Substitutions in a nanobody against a bacterial response regulator

The starting design is a 117-residue nanobody that lies against a largely helical face of its target, using framework residues as well as all three CDRs. The target is the CheY-like receiver domain of a Pseudomonadota response regulator that also has AAA-type ATPase and DNA-binding domains.

Target: MINVLIVDDDELFRAMLEEMVRREGYQVRAVTNGNEALLAIARQPPDLIITDILMPEKDGIELIAELAQRDSRIPIIAVSGGRRAISLEFNLESAALMGVRATLPKPFTRDALRRAIAEALQ

Starting nanobody: QVQLVESGGGLVQPGGSLRLSCAASRSLDDFYIVGWYRQAPGKERESVASHLLSYAKIYADSVKGRFTISRDNAKNTVYLQMNSLKPEDTAVYYCTTLDRSSFRLSWGQGTQVTVSS

Numbering runs sequentially along each chain and follows no antibody scheme. Target Leu97 sits at the center of the site, surrounded by binder Ile33, Tyr37, Ser50 and Thr96. Beside it, target Glu93 forms a salt bridge with binder Arg45. CDR2 covers target Met98 and the helix from Ile61 to Gln69, while CDR3 reaches target Leu54, Ile86 and Phe90. All structures and binding effects here are computed, and experiments might tell a different story.

Each design is made from, and compared with, the best so far, called the incumbent.

1. Leu98Tyr/Leu105Tyr replaces two CDR3 leucines that both rest against target Phe90. Predicted binding is much weaker than for the starting design. The nanobody cannot be placed reliably, so there are no new contacts to read. Two bulky phenol rings may crowd this patch, though either one could be responsible.

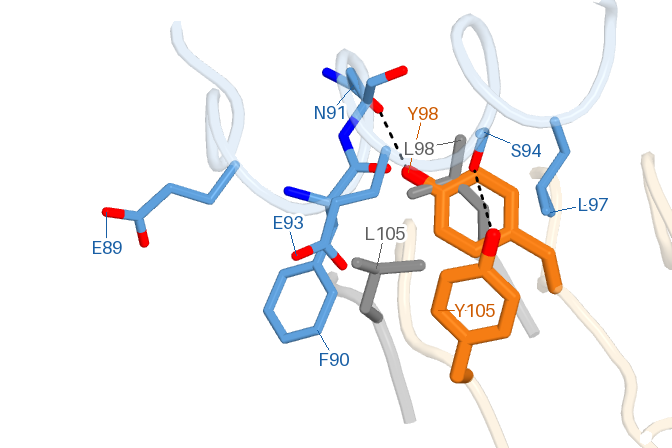
Leu98Tyr/Leu105Tyr is shown with old side chains in gray, new ones in orange and target residues, including Phe90, Glu93 and Leu97, in blue. The close-ups each come from a single predicted structure, whose polar contacts are dashed; a bond that most other predictions lack is treated as absent in the text.

2. Tyr32Lys/Leu53Ile changes a CDR1 tyrosine touching target Ile61 and a CDR2 leucine touching target Ile61 and Glu62. Predicted affinity is far lower, and no dependable binding orientation emerges. A charge beside nonpolar target Ile61 is a plausible cost, but isoleucine's different branching could also matter.

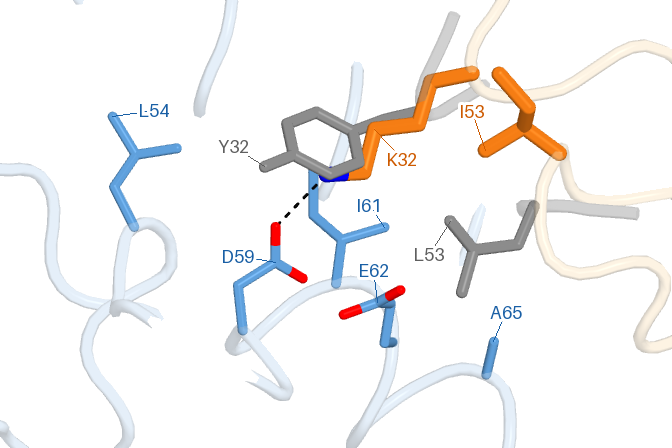
Tyr32Lys/Leu53Ile appears with target Ile61, Glu62 and Ala65.

3. Leu52Met/Leu53Asn alters adjacent CDR2 leucines, the first against target Ala65 and Met98, the second against target Ile61 and Glu62. The pair is computed to be unfavorable. Methionine keeps the old contacts and adds target Ile64, whereas asparagine only grazes the helix. The loss of nonpolar contact at binder position 53 seems the likelier cause.

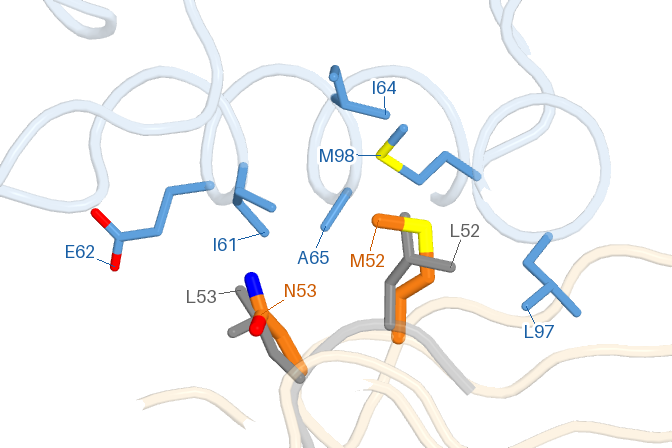
Leu52Met/Leu53Asn is drawn with target Ile61, Ile64, Ala65 and Met98.

4. Ile58Val/Leu98Gly shortens a CDR2 side chain on target Met98 and removes a CDR3 side chain from target Phe90. Predicted affinity is higher, and this design becomes the incumbent. Valine still reaches target Met98, while glycine has no lasting contact. Elsewhere, binder Tyr32, Phe103 and Leu105 pick up target Met98, Ile61 and Glu93, respectively. Less bulk may let these neighbors settle closer, although neither substitution is tested alone.

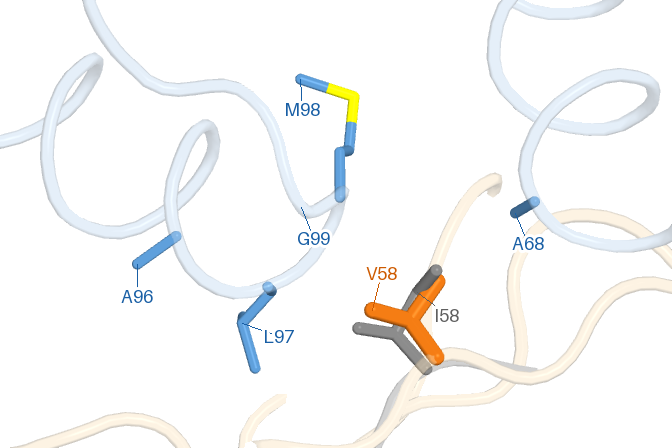
Ile58Val is shown near target Ala68, Leu97 and Met98.

5. Tyr55Leu/Phe103Lys replaces two aromatic residues, the CDR2 tyrosine on target Ala65 and Gln69 and the CDR3 phenylalanine among target Leu54, Ile61 and Ile86. Predicted binding is weaker. Leucine retains both partners and adds a backbone hydrogen bond to target Gln69, but lysine merely skims target Ile86, Ser87 and Phe90. Several nonpolar contacts elsewhere disappear. A flexible, charged chain is probably a poor replacement for a ring in this hydrophobic cluster.

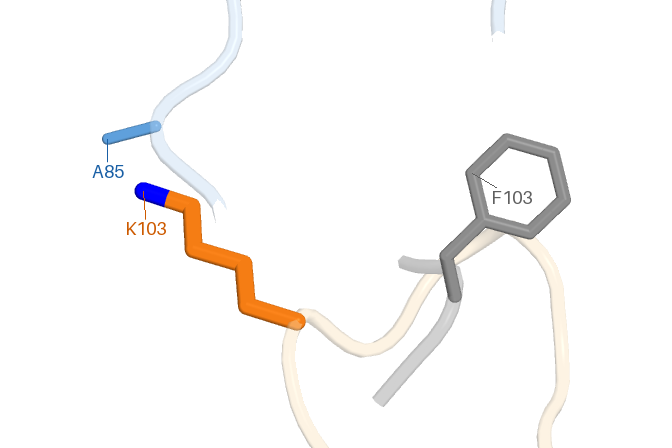
Phe103Lys appears with target Ala85, the old binder superimposed on the new pose.

6. Leu53Phe puts a ring in place of the leucine that now spans target Ile61, Glu62 and Ala65. This single substitution is computed to be strongly unfavorable, and the complex has no well-defined arrangement. Since both residues are hydrophobic, size or shape is the likely difficulty against this helix.

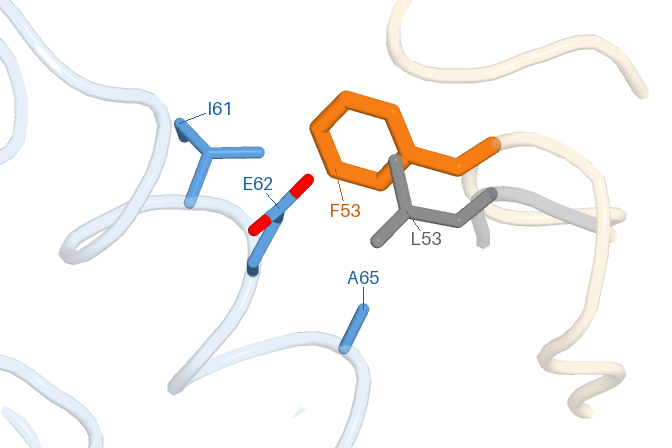
Leu53Phe is drawn beside target Ile61, Glu62 and Ala65.

7. Thr96Ser/Ser102Thr takes a methyl group from the threonine touching target Leu97 and adds one to a serine that just brushes target Ile86. Predicted affinity is much lower. The new serine makes no consistent contact, the new threonine lightly meets target Arg84, and the nanobody shifts. Binder Ile33 leaves target Leu97, and binder Tyr37 trades its hydrogen bond to the target Glu93 backbone for one to Ser94. The methyl of binder Thr96 may help keep the central contacts in register.

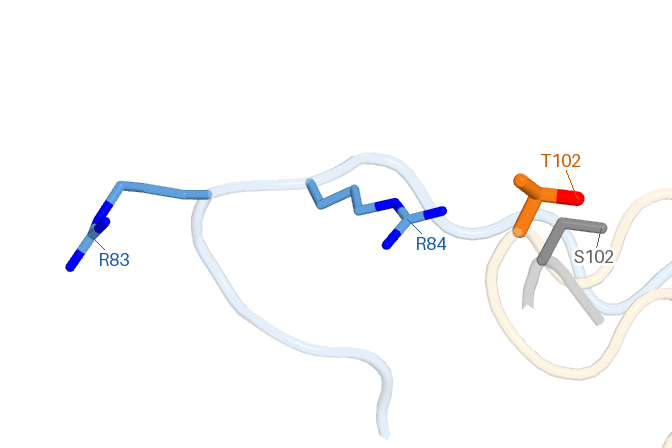
Ser102Thr is shown with target Arg83 and Arg84.

8. Leu53Tyr/Ala56Trp introduces two aromatics into CDR2, where the leucine meets target Ile61, Glu62 and Ala65, and the alanine also meets target Ala65. Predicted binding is far weaker, with no trustworthy placement of the nanobody. The loop probably lies too close to the helix for so much bulk, in keeping with Leu53Phe.

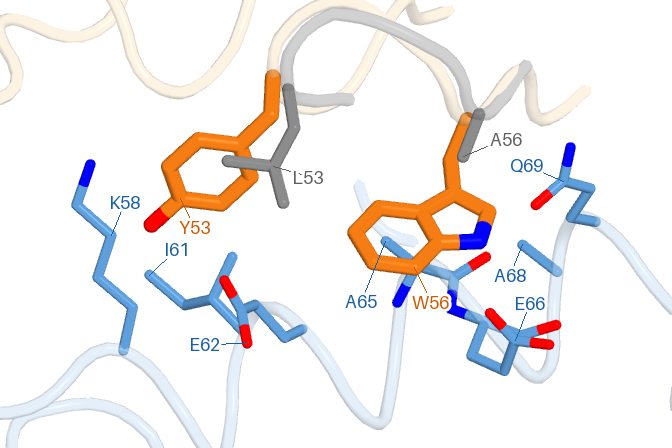
Leu53Tyr/Ala56Trp is overlaid on the earlier pose, with target Ile61, Glu62, Ala65 and Gln69.

9. Leu53Lys/Phe103Tyr places a positive charge where leucine touches target Ile61, Glu62 and Ala65, and adds a hydroxyl to the ring among target Leu54, Ile61 and Ile86. The combination is computed to be highly unfavorable. The binding geometry is too uncertain to show any pairing of lysine with target Glu62. Both substitutions bring polar groups to mostly nonpolar contacts, where shedding water could be costly.

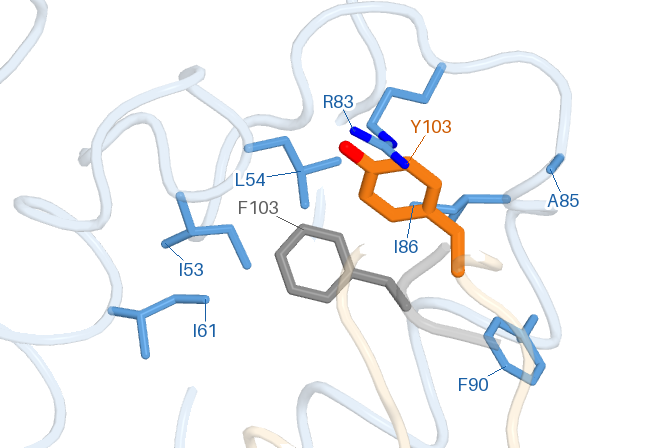
Phe103Tyr is overlaid on the earlier pose, with target Leu54, Ile61, Ile86 and Phe90.

10. Val58Lys/Phe103Val changes the valine on target Met98 and the phenylalanine on target Leu54, Ile61 and Ile86. Predicted affinity is lower than the incumbent's. Lysine lies against target Ala68 instead, and the new valine meets target Arg84 and Phe90. Both positions give up their hydrophobic partners, and valine is presumably too short to reach as the ring does.

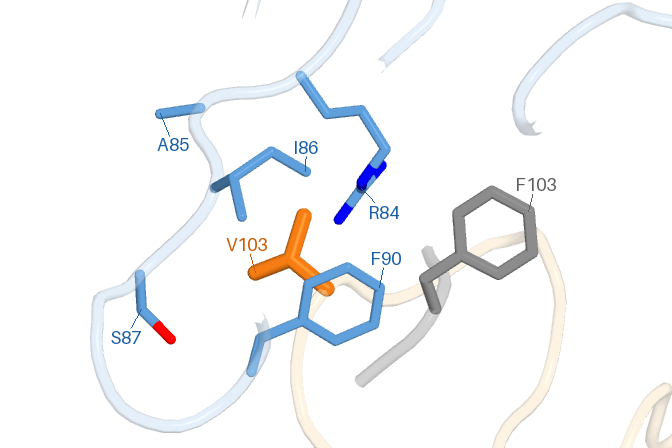
Phe103Val appears with target Arg84, Ile86 and Phe90, the old binder superimposed on the new pose.

11. Ile33Val removes one carbon from a CDR1 residue in contact with target Leu97 and Met98. Predicted binding is stronger, so the substitution joins Ile58Val/Leu98Gly in a new incumbent. Valine keeps only target Leu97, while binder Phe103 gains target Phe90. A smaller side chain with the same branching may allow the surrounding surfaces to fit more comfortably.

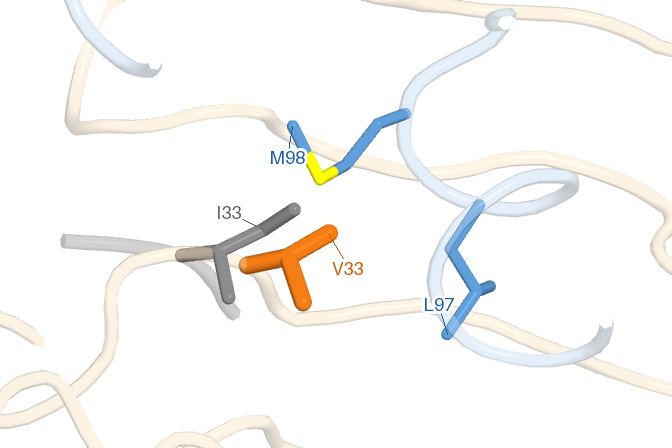
Ile33Val is shown beside target Leu97 and Met98.

12. Tyr32Asn/Leu52Asp replaces the tyrosine on target Ile61 and Met98 and the leucine on target Ile64, Ala65 and Met98. The design has far lower predicted affinity and no clear docking position. Asparagine offers much less surface than the ring, and aspartate would put a charge against nonpolar side chains, so either could account for the result.

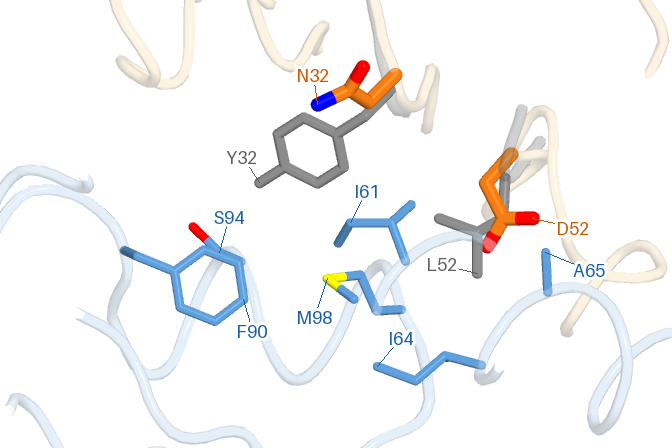
Tyr32Asn/Leu52Asp is overlaid on the earlier pose, with target Ile61, Ile64, Ala65 and Met98.

13. Tyr32Leu exchanges the same ring, against target Ile61 and Met98, for an aliphatic side chain. Predicted binding is much weaker. Leucine keeps both partners, but binder Thr96 loses target Leu97 and binder Arg104 loses its packing against target Glu89, while binder Phe103 gains target Leu88. These changes hardly explain so large an effect. Tyrosine's flat shape or its hydroxyl may supply something that hydrophobicity alone cannot.

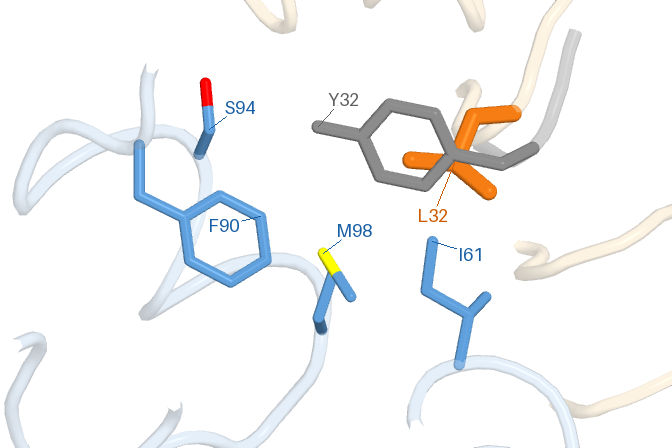
Tyr32Leu is drawn with target Ile61, Phe90, Ser94 and Met98.

14. Ser50Asn lengthens a CDR2 residue that touches target Leu97 and hydrogen-bonds to its backbone. The substitution is computed to be unfavorable. Asparagine preserves both interactions, and binder Leu105 adds target Ser94, so the contacts leave the result unexplained. The larger amide may simply fit less easily.

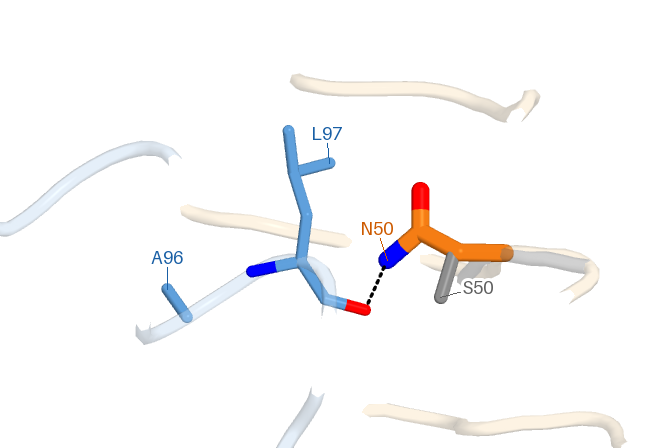
Ser50Asn is shown next to target Ala96 and Leu97.

15. Phe103Leu/Leu105Arg alters the ring now surrounded by target Ile53, Leu54, Ile61, Ile86 and Phe90, along with the leucine on target Glu93 and Leu97. Predicted affinity is much lower, and the nanobody's position is unresolved. Leucine may underfill the ring's site, and any attraction of arginine to target Glu93 may not repay placing a charge beside target Leu97.

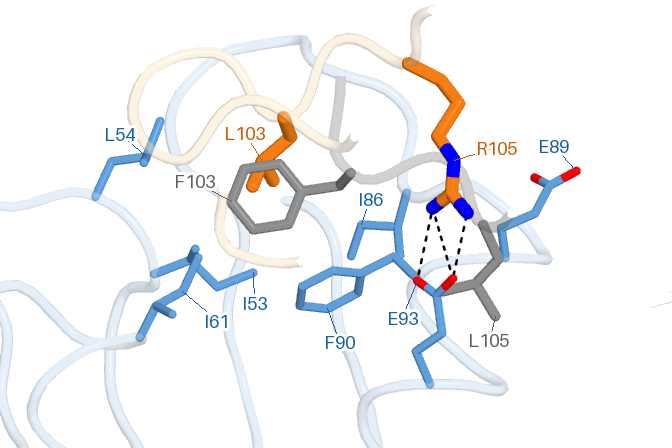
Phe103Leu/Leu105Arg appears with target Leu54, Ile61, Ile86, Phe90 and Glu93.

16. Leu52Ile/Ser101Ala changes the branching of the leucine on target Ile64, Ala65 and Met98, and removes the hydroxyl from a CDR3 serine that has no persistent contact in the incumbent. The pair is computed to be favorable and is carried forward. Isoleucine holds target Ala65 and Met98, and alanine brushes target Ile86. Binder Val33 gains target Met98 as binder Val58 loses it, and binder Phe103 extends to target Ser87 and Glu89. A subtle reseating of the loops is plausible, but the credit cannot be assigned to either substitution.

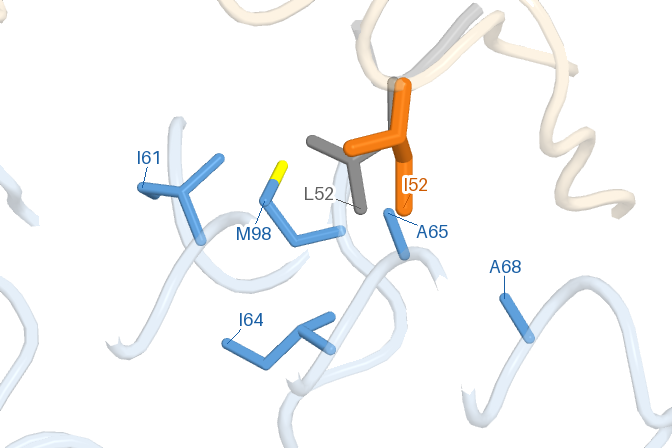
Leu52Ile is drawn with target Ile64, Ala65 and Met98.

The best design overall is design 16, which carries Ile33Val/Leu52Ile/Ile58Val/Leu98Gly/Ser101Ala. Its predicted binding is far stronger than the starting design's, and its interface is modelled with confidence.

Final nanobody: QVQLVESGGGLVQPGGSLRLSCAASRSLDDFYVVGWYRQAPGKERESVASHILSYAKVYADSVKGRFTISRDNAKNTVYLQMNSLKPEDTAVYYCTTGDRASFRLSWGQGTQVTVSS

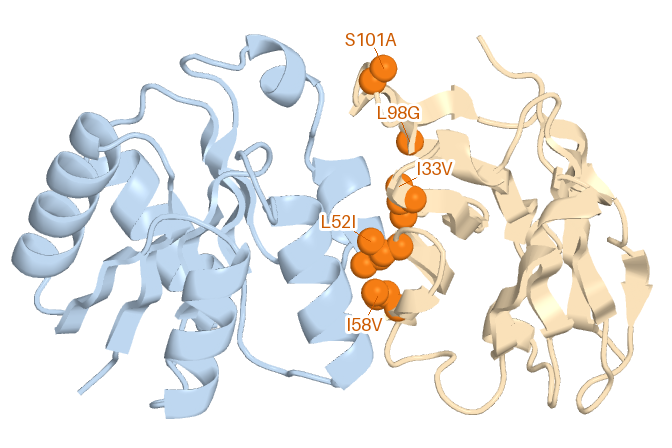
The whole final complex is shown with the target in pale blue, the binder in pale orange and side chains that differ from the start as orange spheres.

The predictions favor a close, mostly nonpolar fit around target Leu97 and Met98, built from compact binder residues: valine at 33, serine at 50, isoleucine at 52 and probably threonine at 96. Valine at binder position 58 and glycine at 98 are favored as a pair, as is alanine at 101 with isoleucine at 52. Binder Tyr37 and Arg45 provide polar contacts to target Glu93, and binder Arg104 forms a salt bridge with target Glu89, though no substitution tests these three.

Around target Ile61, the predictions favor keeping binder Tyr32, Leu53 and Phe103. The tyrosine, which hydrogen-bonds to target Ser94 in the final model, is clearly preferred to leucine, and the leucine to phenylalanine. Every design that replaces binder Phe103 has lower predicted affinity, although each also carries a second substitution. The predictions argue against large rings at binder positions 53 and 56 or 98 and 105, against charged or polar groups on the hydrophobic patches, and against giving up the aromatic side chains at 32 and 103.